Scientist: The target is human prolactin-inducible protein, a small secreted protein. Its sequence is QDNTRKIIIKNFDIPKSVRPNDEVTAVLAVQTELKECMVVKTYLISSIPLQGAFNYKYTACLCDDNPKTFYWDFYTNRTVQIAAVVDVIRELGICPDDAAVIPIKNNRFYTIEILKVE

The starting design is a 94-residue helical minibinder: NELLAGLSPEDRAQVEEAVHDARYNLRQFFAEKGNSRENLREARSIFKRIFRMAANDHGYSASEVSSPKLKRYYRLVKALLRRDPALREFFASQ

This is the structural model for those sequences.
């Protein structure tokens, strides 16, 4: 596994700017280059508390033939820095036949964007 | 499964993905948060996003999710999830 990337964050899209209390949709696209499946937990972290479904953490099975895209809706009236996080976890009942690998290390991947409120 | 009869393999895979992901995530959500009115509202939002995630994974844009075809699949996913005892009451109220 000398050059195989376990998790690729293909993009993390949020609007560059919004008006106060506009509904915002954040989009996270994730892929793996491993020929195995992994259980991933995806969530957002913000520099200030946010309302809505922003705080929900998704759990999904990620395989090399099925990239995953995750969505969060939320509101804010202040500029905020937002990190999208992908954790590889051990969880039964999510991947088919529980055929999922768990890397021993490097189980957290993330990217950061800024949402400006103007 | 008779509700999936007549779907192409790709469309069946989309519906099954949405059902599987929603079942796991909503069961976990309700186990952690309970079923207060506020949490039911949040669960509806979570479910809509899980459906959109499955649709996007199968090549449908955000605008296509509103199409008559995807609205039919949305209703089908809800019908399948209503069969889950843990989620039956939630989806019966949708």

What does the site look like?

Colleague: It spans target strands carrying Y58, T59 and K68 through D73, with loops around Y56 and E91 through I94. All the structures and binding outcomes here are computed predictions, not measurements.

Scientist: What do the binder substitutions E17Q and N25Y in helix 1 and I50L in helix 2 do?

Colleague: The start has no reliable placement on the target, so its residues have no assignable contacts. Predicted affinity falls, and the mutant's placement is also uncertain.

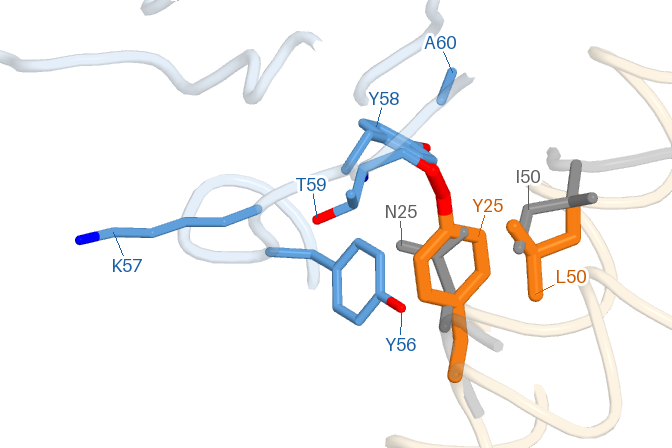
N25Y and I50L near target Y56 to A60, with old side chains gray, new ones orange and target residues blue. Dashes in these pictures mark polar contacts in a single prediction; the description keeps to bonds found in a majority of the models.

Scientist: What about D21Q in helix 1, with N56M and D57H in helix 2?

Colleague: That set, which removes two negative charges, is expected to hurt. No dependable interface emerges to explain why.

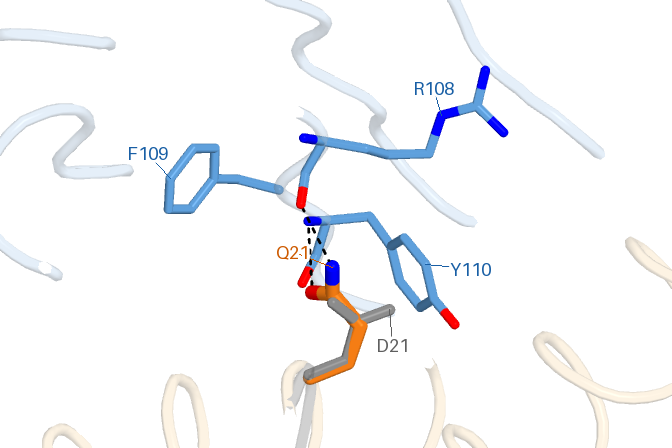
D21Q near target R108, F109 and Y110, with the old binder overlaid on the new pose.

Scientist: And D57S alone?

Colleague: Trading the carboxylate for a small hydroxyl leaves predicted affinity about the same and the docking unresolved. The start remains the running best.

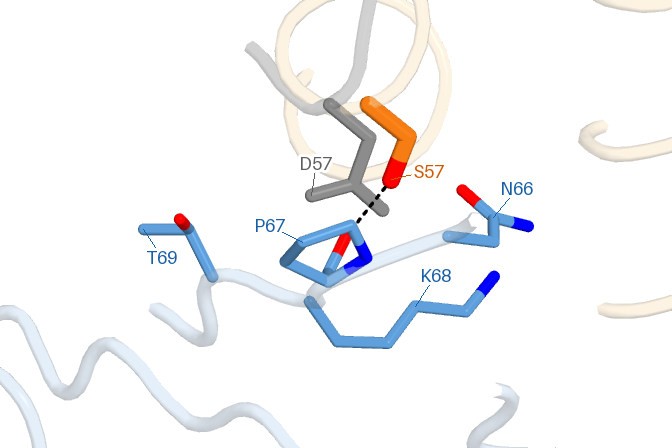
D57S beside target N66 to T69.

Scientist: How about L26V in helix 1, with N56H?

Colleague: It is a poorer predicted binder, again without a settled position. Valine suits helices less than leucine does, which might contribute.

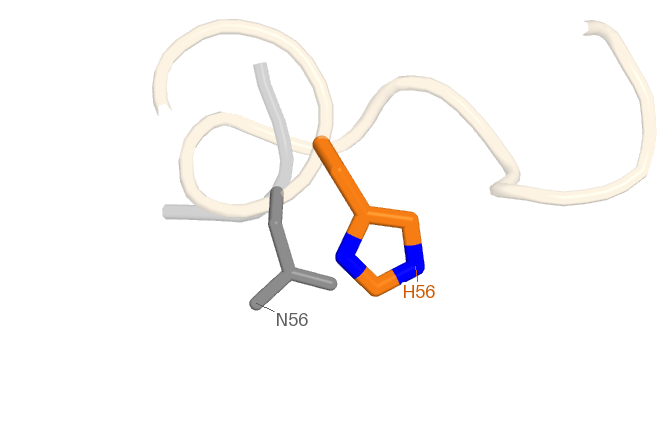
N56H, with the old binder overlaid on the new pose and no target residue close enough to draw.

Scientist: Suppose N25D is paired with M53Q in helix 2.

Colleague: Adding a charge and replacing a hydrophobic side chain with an amide is expected to reduce affinity. There are no trustworthy contacts to interpret.

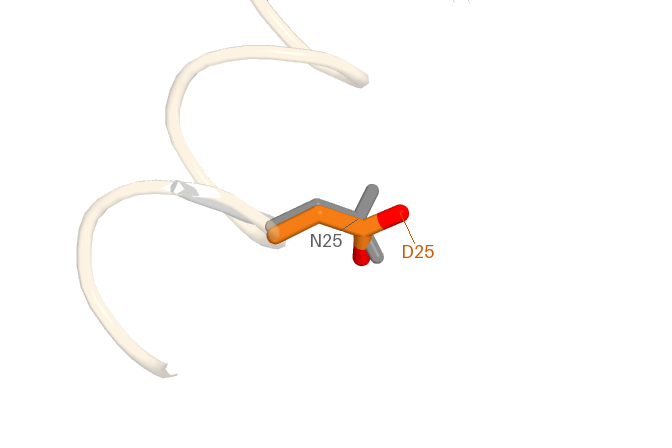
N25D, with the old binder superimposed on the new pose and no target residue within drawing range.

Scientist: What happens with E17K and M53Y, a charge reversal and a new ring?

Colleague: Predicted affinity drops, and where the binder sits remains unclear.

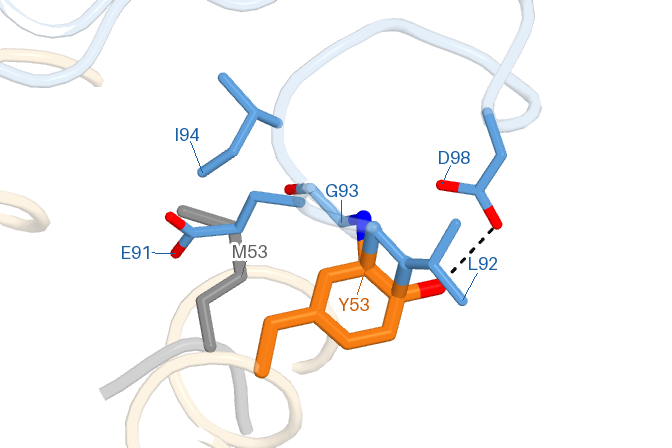
M53Y near target E91 to I94 and D98, with the old binder overlaid on the new pose.

Scientist: And the hydrophobic set N25W, R52I and M53W, across both helices?

Colleague: It is expected to hurt. The added nonpolar bulk yields no convincing fit, and none of the substitutions so far is kept.

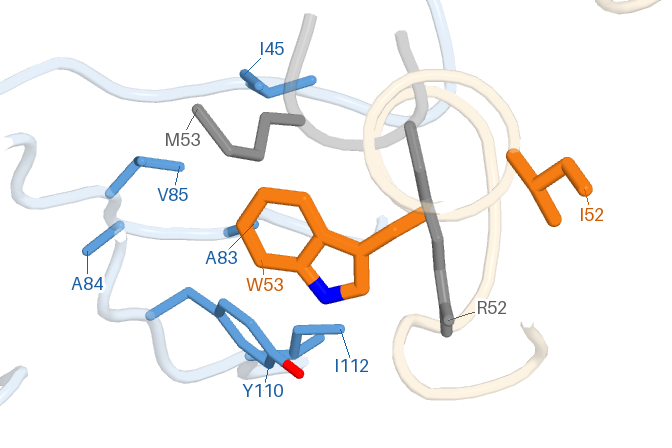
R52I and M53W near target I45, V85, Y110 and I112, with the old binder superimposed on the new pose.

Scientist: What does R49N in helix 2 do?

Colleague: Predicted affinity rises sharply, and this mutant becomes the running best. The binder now has a well-defined position, where its N49 rests against target Y71 and hydrogen bonds to that residue's backbone and to target D73. A short amide can both donate and accept hydrogen bonds, so it probably fits close to this strand in a way the long, charged arginine cannot.

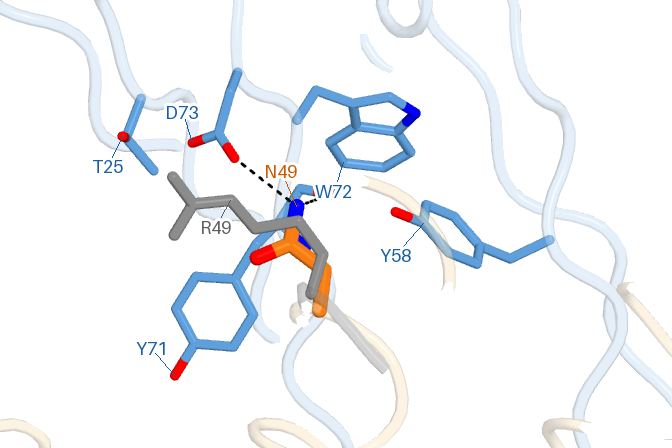
R49N among target T25, Y58, Y71, W72 and D73.

Scientist: Building on that, what about N25F with Y73R?

Colleague: Binder N25 lies against target Y56 and hydrogen bonds to it and to the backbone of T59. The binder's own Y73, in helix 3, has no lasting target contact. The pair is expected to reduce affinity greatly. F25 still touches Y56 but makes none of those hydrogen bonds. Binder E17 also loses target K68, and binder H20 loses target I94, although helix 2 gains contacts. Losing the amide plausibly loosens helix 1, but Y73R could contribute too.

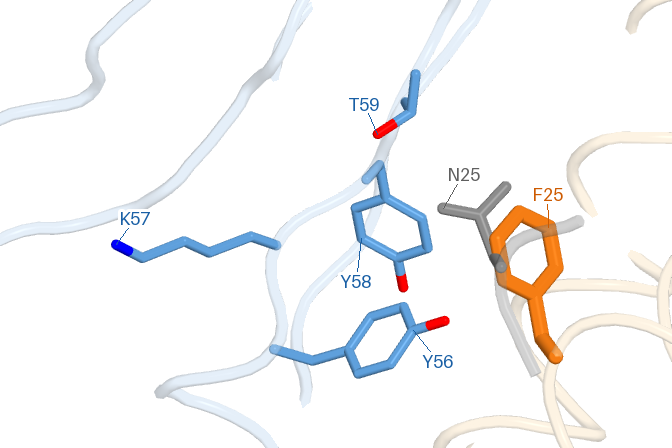
N25F beside target Y56 to T59.

Scientist: How do Y24H and N49Q fare?

Colleague: Binder Y24, in helix 1, sits against target T59, E91 and I94 and hydrogen bonds to E91, while N49 holds target Y71 and D73. This is a far poorer predicted binder, and its placement becomes uncertain. Glutamine may be too long for the strand and histidine too short for the loop, though the effects cannot be separated.

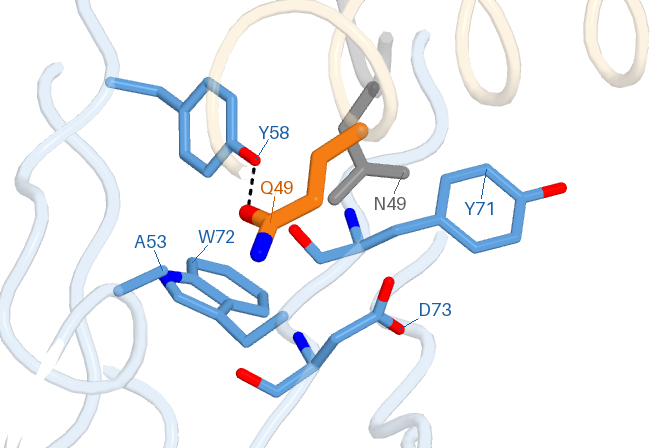
N49Q near target A53, Y58 and Y71 to D73.

Scientist: And F29L, N49W and I50G together?

Colleague: Besides N49's bonds to the strand, binder F29 in helix 1 leans on target Y56, and binder I50 on target Y58. Predicted affinity falls steeply, with no reliable docking left. The mutant removes the amide, trims two hydrophobic side chains and puts flexible glycine in a helix, any of which might be responsible.

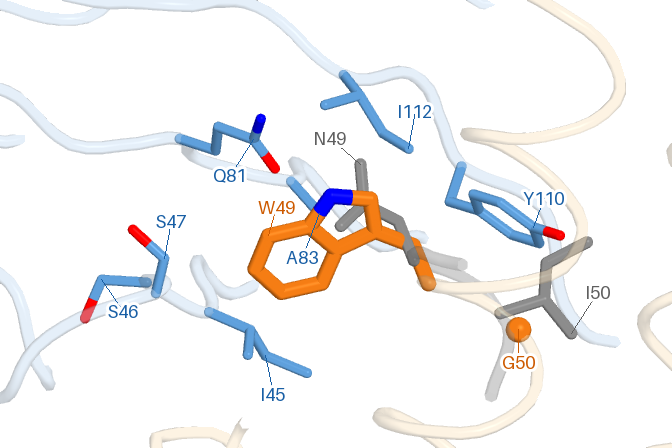
N49W and I50G near target I45, Q81, Y110 and I112, with the old binder overlaid on the new pose.

Scientist: What of S45T and K48R in helix 2?

Colleague: Both old residues engage target D73, S45 through a hydrogen bond and K48 through a salt bridge. The pair is expected to enhance affinity and joins R49N in the running best. R48 keeps the salt bridge, while T45 gives up D73 to nestle against target A53, which binder E42 now touches as well. Threonine's extra methyl may suit that small nonpolar surface, but neither substitution can take sole credit.

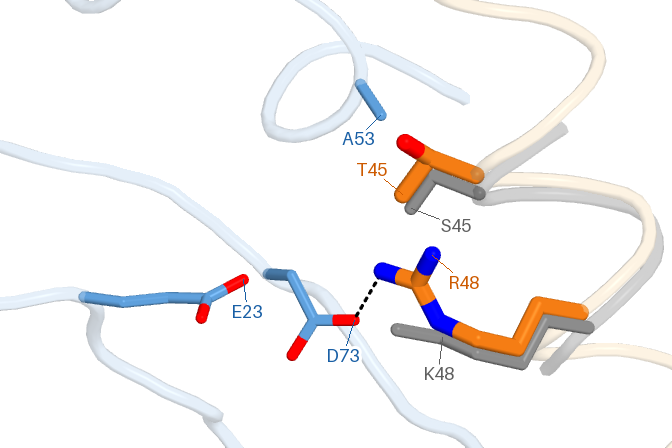
S45T and K48R with target E23, A53 and D73.

Scientist: What if D57S is combined with Y73L and R83Q?

Colleague: Binder D57 forms a salt bridge with target K68, while Y73 and R83 in helix 3 make no persistent target contact. Predicted affinity rises slightly, and all three are carried forward. S57 hydrogen bonds to target N66, and binder D21 now pairs with K68. Binder N56 gains packing against target T69, while binder M53 loses target A60. This exchange of partners may explain the small gain. However, D57S alone is neutral in the starting design, and the helix 3 changes may matter.

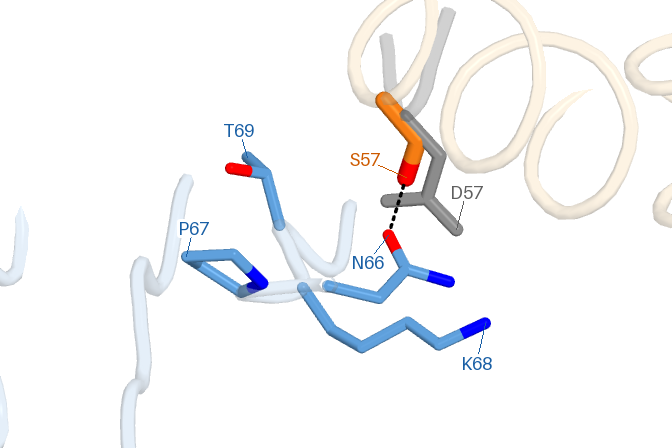
D57S with target N66, P67, K68 and T69.

Scientist: How does Y24K do by itself?

Colleague: In the running best, Y24 covers target T59, E91, G93 and I94, and hydrogen bonds to E91 and the L92 backbone. The substitution is expected to hurt. K24 forms a salt bridge with E91 and still touches I94, but loses T59, L92 and G93. Other contacts shift both ways, and the bridge from binder D21 to target K68 disappears. A charge pair apparently cannot replace a broad ring and its hydroxyl on this loop.

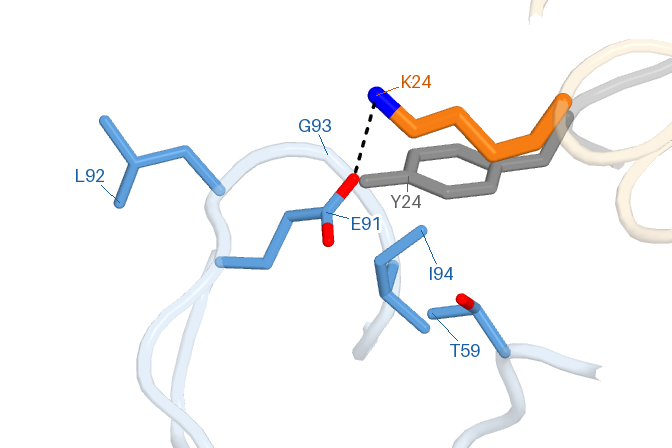
Y24K against target T59 and E91 to I94.

Scientist: And Y24F with N49F?

Colleague: Y24 has those same loop contacts, and N49 bonds to target D73 and the Y71 backbone. Predicted affinity falls. F24 keeps the ring's packing, and F49 lies across target T25, Y71, W72 and D73, but both positions lose their hydrogen bonds. Binder R52 also loses its salt bridge to D73, and N56 and S57 lose contacts. Packing alone seems insufficient, though the cost cannot be assigned to either position.

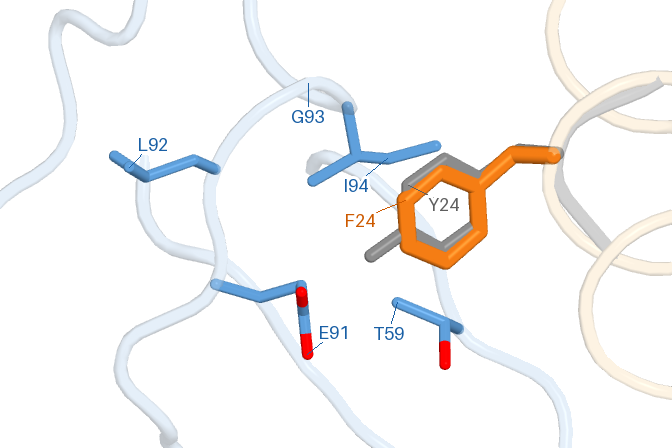
Y24F against target T59 and E91 to I94.

Scientist: Which design is best overall?

Colleague: The one carrying S45T, K48R, R49N, D57S, Y73L and R83Q, a far better predicted binder than the start, with a confidently modeled interface: NELLAGLSPEDRAQVEEAVHDARYNLRQFFAEKGNSRENLREARTIFRNIFRMAANSHGYSASEVSSPKLKRLYRLVKALLRQDPALREFFASQ

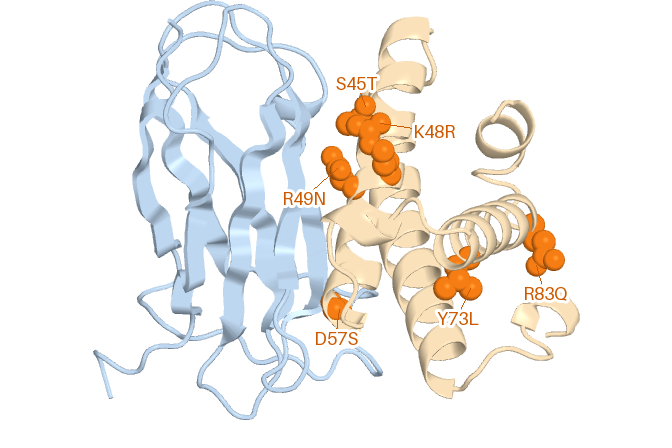
The final complex, with the target pale blue, the binder pale orange and side chains that differ from the start as orange spheres.

Scientist: So what does this target want from a binder?

Colleague: The predictions favor two helices that combine packing with well-placed hydrogen bonds. The clearest evidence supports asparagine at binder position 49, facing target Y71 and D73, and tyrosine at 24, on the target's E91 to I94 loop. Asparagine at 25, bonding to target Y56 and T59, also looks useful.

Around those, the model places hydrophobic binder F29 and I46 on target Y56, I50 on target Y58, and M53 along target K68 to F70. Acidic binder E17 and D21 meet target K68, and basic R48 and R52 meet target D73. Threonine at 45, arginine at 48 and serine at 57 are favored, but only as parts of combinations.

The predictions argue against arginine at 49 and lysine at 24. Less directly, they also disfavor other large residues at 49, trimming the side chains at 29 and 50, and replacing the hydrogen-bonding residues at 24, 25 or 49 with purely nonpolar rings.